Side-chain variation in a nanobody against an ABM domain-containing protein

The target was an ABM domain-containing protein from Bacteroidota: MISVIVTYQIKPEFVEQNKENIQAFLNDFEQLDASKFKYNVFVKEDGVSFVHYSQYSDEEMQNMLLNIKSFKAFQQMRDESGLNDSHRVEILQSIGSKGNLG

The starting nanobody, numbered sequentially, was: QWQLVESGGGLVQAGGSLRLSCTASGFSISTNGNGWYRQTAGNEREWVALITSEGITAYADSVKGRFTISRDNAKNTVYLQMNSLKPEDTAVYYCTARVDTGPYPARKYWGQGTPVTVSS

Structure prediction before any mutation:
Amino acid sequence: MISVIVTYQIKPEFVEQNKENIQAFLNDFEQLDASKFKYNVFVKEDGVSFVHYSQYSDEEMQNMLLNIKSFKAFQQMRDESGLNDSHRVEILQSIGSKGNLG
Amino acid sequence: QWQLVESGGGLVQAGGSLRLSCTASGFSISTNGNGWYRQTAGNEREWVALITSEGITAYADSVKGRFTISRDNAKNTVYLQMNSLKPEDTAVYYCTARVDTGPYPARKYWGQGTPVTVSS
Repeated sequence: MISVIVTYQIKPEFVEQNKENIQAFLNDFEQLDASKFKYNVFVKEDGVSFVHYSQYSDEEMQNMLLNIKSFKAFQQMRDESGLNDSHRVEILQSIGSKGNLG
Repeated sequence: QWQLVESGGGLVQAGGSLRLSCTASGFSISTNGNGWYRQTAGNEREWVALITSEGITAYADSVKGRFTISRDNAKNTVYLQMNSLKPEDTAVYYCTARVDTGPYPARKYWGQGTPVTVSS
């Protein structure tokens, strides 16, 4: 189990484009085995700070997701359009989880 | 070493056109995202345009319809075609390349800049 948190800020003029790019790659994730990953995206109350929390069964699943074309396009546009050196990636050790939302 | 070198800047009259070039050495631009930024004295660099490795383009509102980013993979070069230039386009223009590092923050390379002056 690999758990990752990614945080970054987007310049206000790119926020709507960033949300569109995120929706595009979430749609393309339908081609992946849904039993082997979770991917959650949030925006903070400031409207510009994004948090991506993801889990993968193994490195192979993570690599498949990272190589989806719409995900690569999202990364390139985010990184060129307004990060202001805010991008952070943390690899997390899972301790546990409880509960299911339907 | 990985380098980006801009060229094509200069002096042009308002309403004129200019094409900037950015040639990469030490790596291929075909697998990377590329961008152009500009900077006026005393201000932060402003994003102008980007092109993804798949050829998707995007532009700042201030240049939409006037500027076009393109790429020639065989020449390892990114271009910025600037039309209908205005005095407010006066700046030093920088190109960038984003190098994919998988799940980690990408490494971003910057050129040295090419100055553009648009006279009124």

All structures and binding effects were computed predictions, and none was measured experimentally.

1. The first candidate combined T52Q and S53R in the binder's CDR2, where T52 lay against target Q76 and S53 hydrogen-bonded to it. Predicted binding was reduced, and the start remained the incumbent. No reliable pose emerged, but the longer side chains may have crowded the target helix.

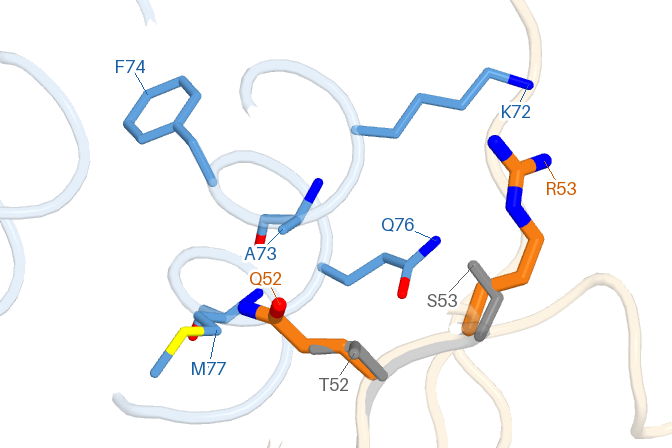
T52Q and S53R are overlaid on the earlier pose near target Q76 and M77, with old side chains gray, new ones orange and target residues blue. Only one of the repeated predictions is pictured each time, with dashes for its possible hydrogen bonds; the text follows the consensus of the predictions, so the two can differ.

2. L50I altered a CDR2 contact with target M77 and E80, while R98L replaced a CDR3 arginine salt-bridged to target D79. The pair was predicted to impair binding. Its placement was uncertain, although leucine could not have preserved the charge pairing.

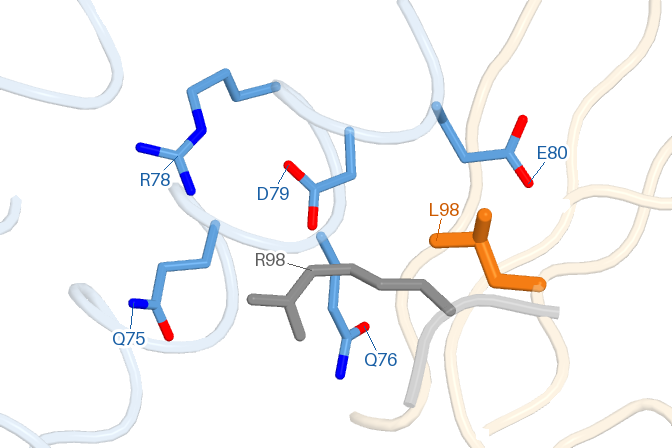
R98L is shown with target Q75, Q76 and D79.

3. D100E and P105T changed CDR3, where D100 grazed target K72 and P105 rested on target H87 and V89. A large predicted gain made this the incumbent. E100 formed a salt bridge with K72, T105 had no steady partner, and binder T52 and I56 gained packing against target M77. Glutamate's extra reach plausibly helped, but the swaps were not tested separately.

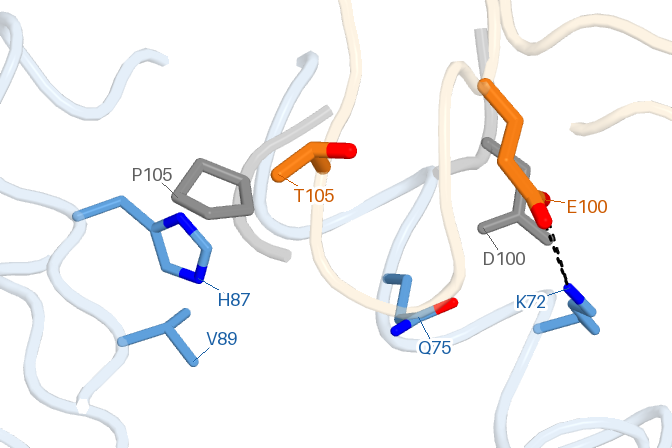
D100E and P105T are shown with target K72, H87 and V89.

4. G33A added a methyl group in CDR1, where glycine had scarcely reached target Q76 and E80. Predicted binding was improved, and the swap was carried forward. A33 packed against Q76, probably filling a small gap.

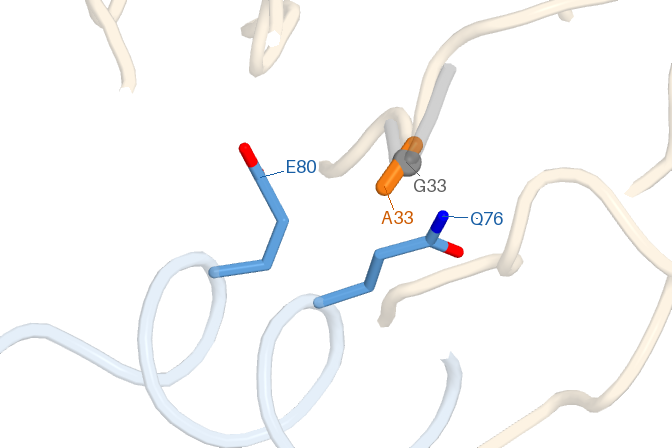
G33A appears beside target Q76 and E80.

5. G35M replaced a CDR1 glycine whose backbone hydrogen-bonded to target E80, and T52I altered a contact with target Q76 and M77. Predicted binding was far weaker. M35 packed against E80, and I52 traded M77 for target A73. Binder Y37 lost its bonds to the target backbone at E80 and G82, suggesting that added bulk displaced the framework.

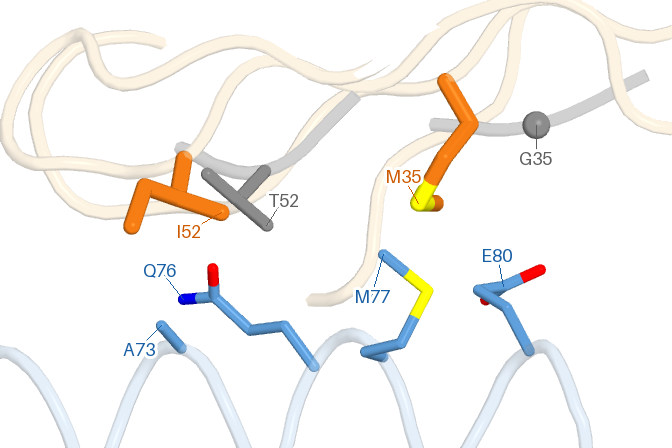
G35M and T52I are shown with target A73, Q76, M77 and E80.

6. N34R, at a CDR1 position marginally touching target E80, accompanied T52F over target Q76 and M77. The candidate was far inferior by the score. R34 found no lasting partner and F52 kept threonine's contacts, while binder Y37 again lost its bonds to the target backbone. Either larger residue could have disturbed the fit.

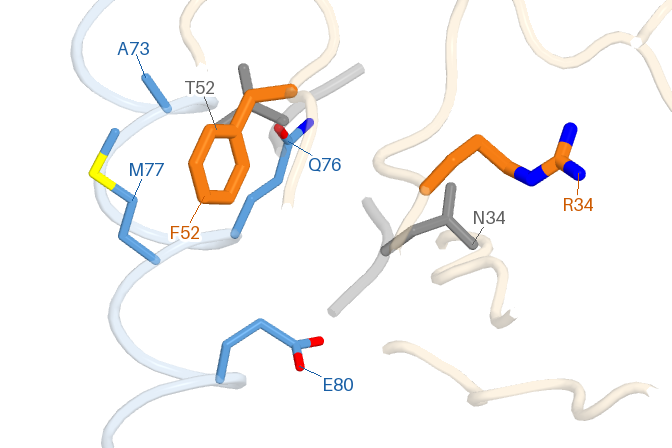
N34R and T52F appear with target Q76, M77 and E80.

7. N34M changed the same position near target E80, and S53N replaced the serine bonded to target Q76. Predicted binding was stronger, and both swaps joined the incumbent. N53 preserved the backbone and side-chain bonds to Q76, M34 remained peripheral, and binder G35 lost its bond to E80. These contacts did not explain the gain.

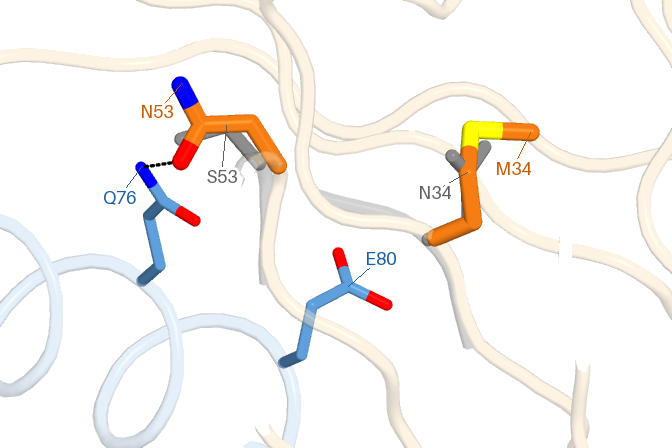
N34M and S53N are shown with target Q76 and E80.

8. E54D shortened a CDR2 side chain that only brushed target K69. Predicted binding was essentially unchanged, so the incumbent stayed. D54 was equally marginal, suggesting that neither acid contributed much.

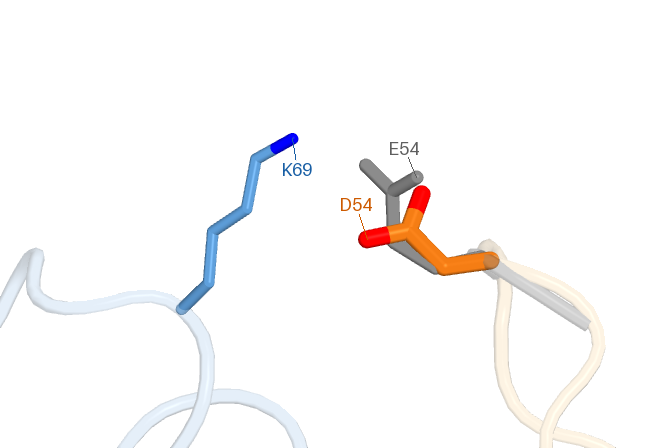
E54D appears beside target K69.

9. A97Y and Y104I changed CDR3. A97 hardly touched target E80, whereas Y104 covered target V4, V6, L66 and V89 and hydrogen-bonded to Q62. The result was a predicted loss. Y97 added little, and I104 retained only L66 and V89, probably lacking the ring's reach across this hydrophobic patch.

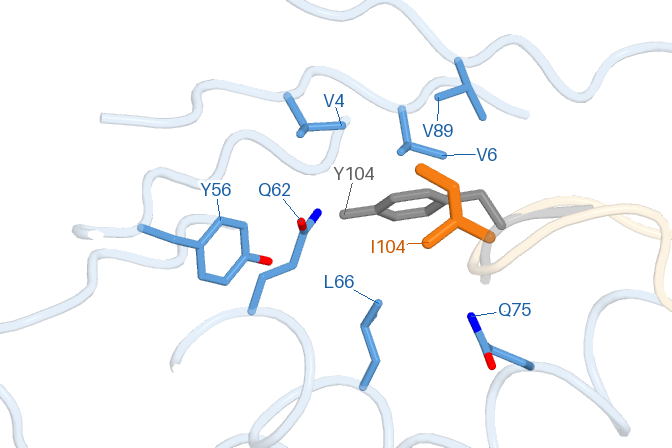
Y104I is shown with target V4, V6, Q62, L66 and V89.

10. G35L, close to target E80, was paired with L50D, replacing a leucine that contacted target F14, M77 and E80. Predicted binding was greatly reduced. The complex could not be modelled with confidence. An acid facing hydrophobic residues and E80 was probably unfavorable, as was bulk at binder position 35.

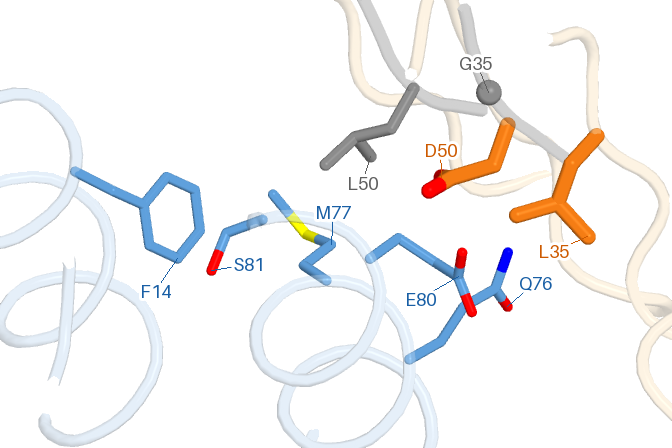
G35L and L50D appear with target F14, M77 and E80.

11. G35K placed a positive charge near target E80, while P103I replaced a CDR3 proline whose backbone bonded to target Q75. Together they were predicted to impair binding severely. K35 formed a salt bridge with E80, and I103 kept the Q75 bond while reaching target L66. However, binder Y37 lost its bonds to the target backbone and binder W47 left target S81, so framework disruption may have outweighed the new contacts.

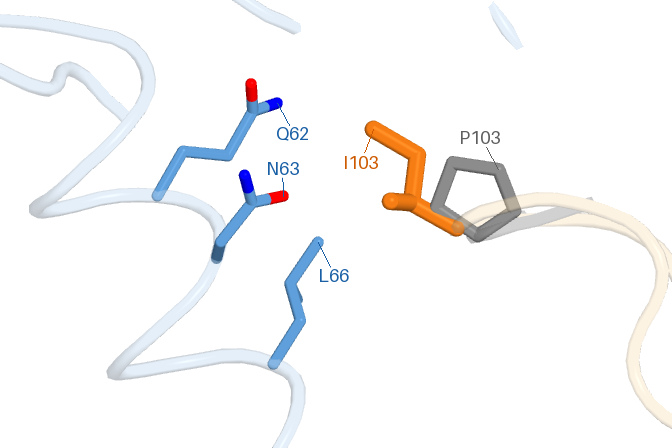
P103I is shown with target Q62, N63 and L66.

12. P103I was next combined with Y104L, changing the residues that held target Q75 and the hydrophobic patch. Predicted binding was weaker. Both new side chains met target L66, and L104 kept V89, but their links to target Q75, Q62, V4 and V6 disappeared. Like isoleucine, leucine seemed an incomplete substitute for tyrosine.

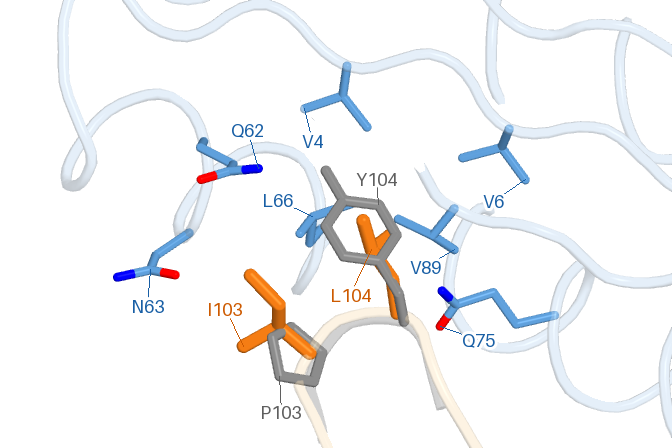
P103I and Y104L appear with target V4, V6, L66, Q75 and V89.

13. T52Y alone enlarged the residue lying against target Q76 and M77. A large predicted loss followed. Y52 kept only Q76, and neighboring binder N53 lost its hydrogen bonds to that residue. This isolated swap suggested limited room, consistent with the earlier glutamine, isoleucine and phenylalanine candidates.

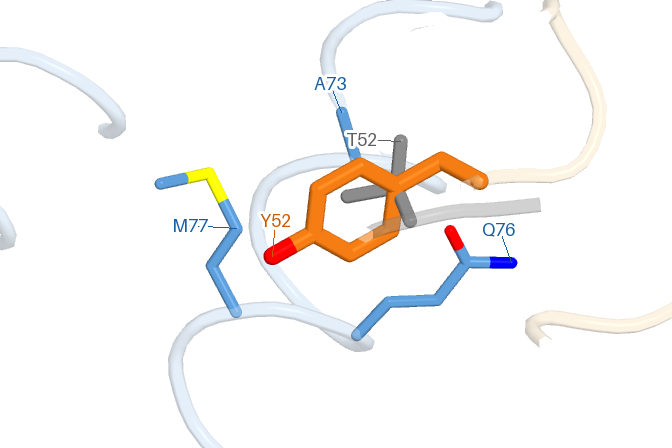
T52Y is shown with target A73, Q76 and M77.

14. E100Q neutralized the binder's partner for target K72. The swap was inferior by the score. Q100 merely skimmed target Q75, and binder L50 lost contact with target F14. Because glutamine is similar in length to glutamate, the charge itself probably mattered.

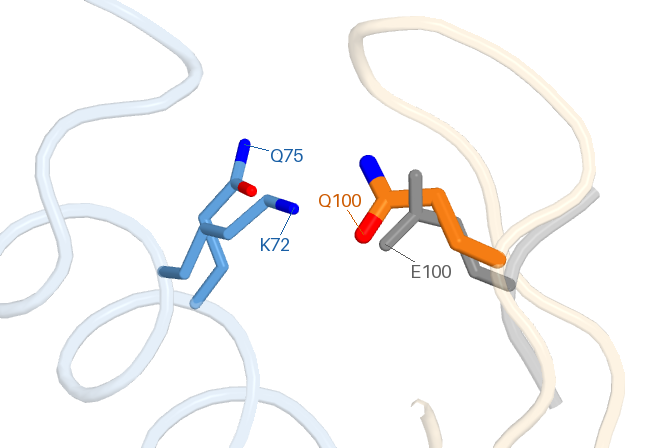
E100Q appears with target K72 and Q75.

15. M34Q, at the fringe of target E80, accompanied R98G, removing an arginine that lay along target Q75, Q76, D79 and E80. Predicted binding was much weaker. Q34 stayed marginal and the G98 backbone bonded to E80, which apparently could not compensate for the missing packing and D79 salt bridge.

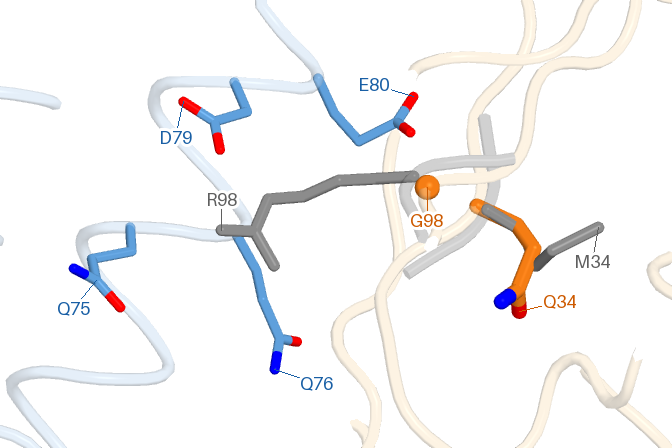
M34Q and R98G are shown with target Q75, Q76, D79 and E80.

16. A58I enlarged a CDR2 residue just within reach of target M77, and T96H replaced a CDR3 hydrogen-bond partner of target E80. The pair was far inferior by the score. I58 packed against M77 and H96 still bonded to E80, but binder Y37, L50 and R98 lost contacts with target G82, F14 and E80, respectively. The larger residues may have displaced their neighbors.

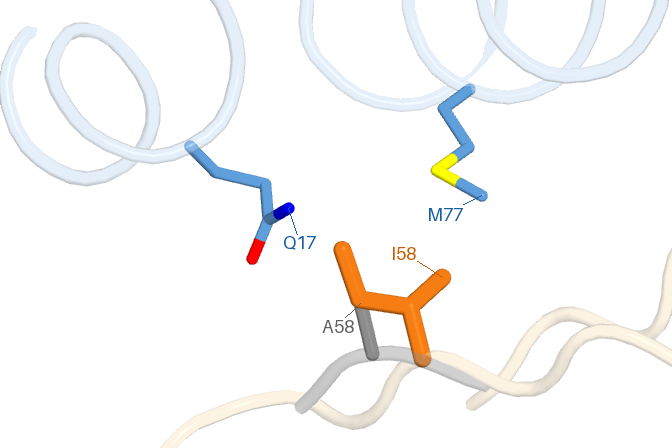
A58I appears with target Q17 and M77.

17. R98Q and Y104W changed the arginine paired with target D79 and the tyrosine bonded to target Q62. Predicted binding was sharply reduced. Q98 bonded to the D79 backbone, and W104 extended its packing to target Y56 and F71. Losing the salt bridge, the Q62 bond and binder P103's bond to target Q75 probably cost more than the broader packing supplied.

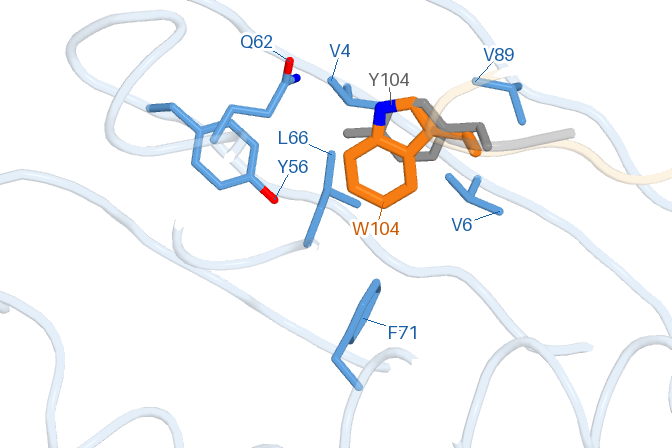
Y104W is shown with target Y56, Q62, L66 and F71.

18. G35E and the CDR3 swap A106L enlarged residues in faint contact with target E80 and D79, respectively. They were predicted to impair binding greatly. No dependable pose was obtained, although crowding and repulsion between binder E35 and target E80 were plausible causes.

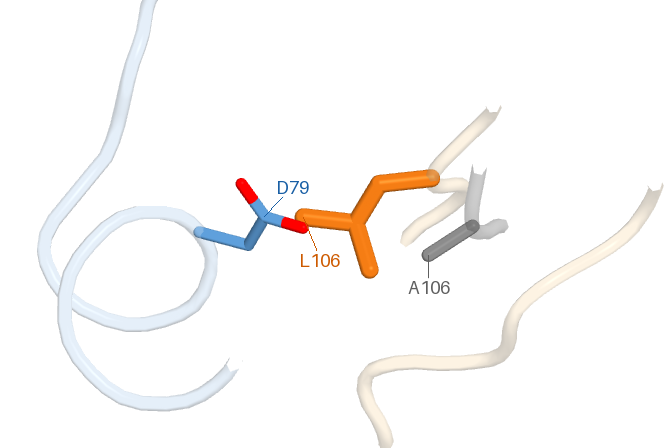
A106L is overlaid on the earlier pose beside target D79.

19. T57Y changed a CDR2 residue that scarcely met target M77. Predicted binding was about the same, and the swap was not retained. Y57 remained equally peripheral, so its ring probably lay outside the interface.

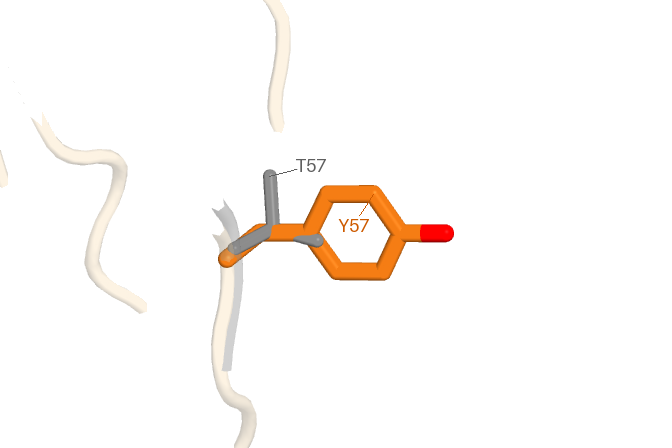
T57Y is shown with no target residue close enough to draw.

The best design was candidate 7, which carried G33A, N34M, S53N, D100E and P105T. Its interface was confidently modelled, and its predicted binding was far stronger than that of the start.

Its sequence was: QWQLVESGGGLVQAGGSLRLSCTASGFSISTNAMGWYRQTAGNEREWVALITNEGITAYADSVKGRFTISRDNAKNTVYLQMNSLKPEDTAVYYCTARVETGPYTARKYWGQGTPVTVSS

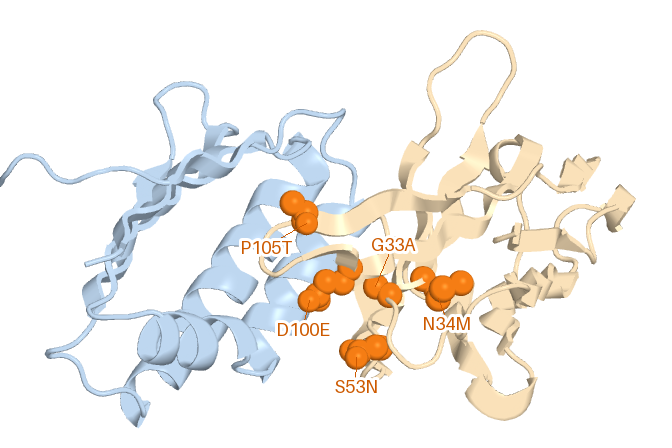
The final complex shows the target in pale blue and the binder in pale orange, with side chains that differ from the start as orange spheres.

Overall, the predictions favored a binder fitted closely to the target helix from K72 to S81. Binder E100 and R98 supplied complementary charges for target K72 and D79. Small binder residues A33 and T52, with polar N53, surrounded target Q76, while hydrophobic binder residues W47, L50 and I56 covered target F14 and M77. Binder Y37, T96 and K108 provided hydrogen bonds around target D79 to G82. Beyond the helix, binder Y104 offered both a ring for the hydrophobic patch and a hydrogen bond to target Q62.

The predictions disfavored enlarging binder T52 or neutralizing E100. On the less direct evidence of paired swaps, they also disfavored replacing binder G35, R98 or Y104, or putting an acid at position 50. Added contacts were generally not favored when they came at the expense of existing hydrogen bonds and salt bridges around the helix.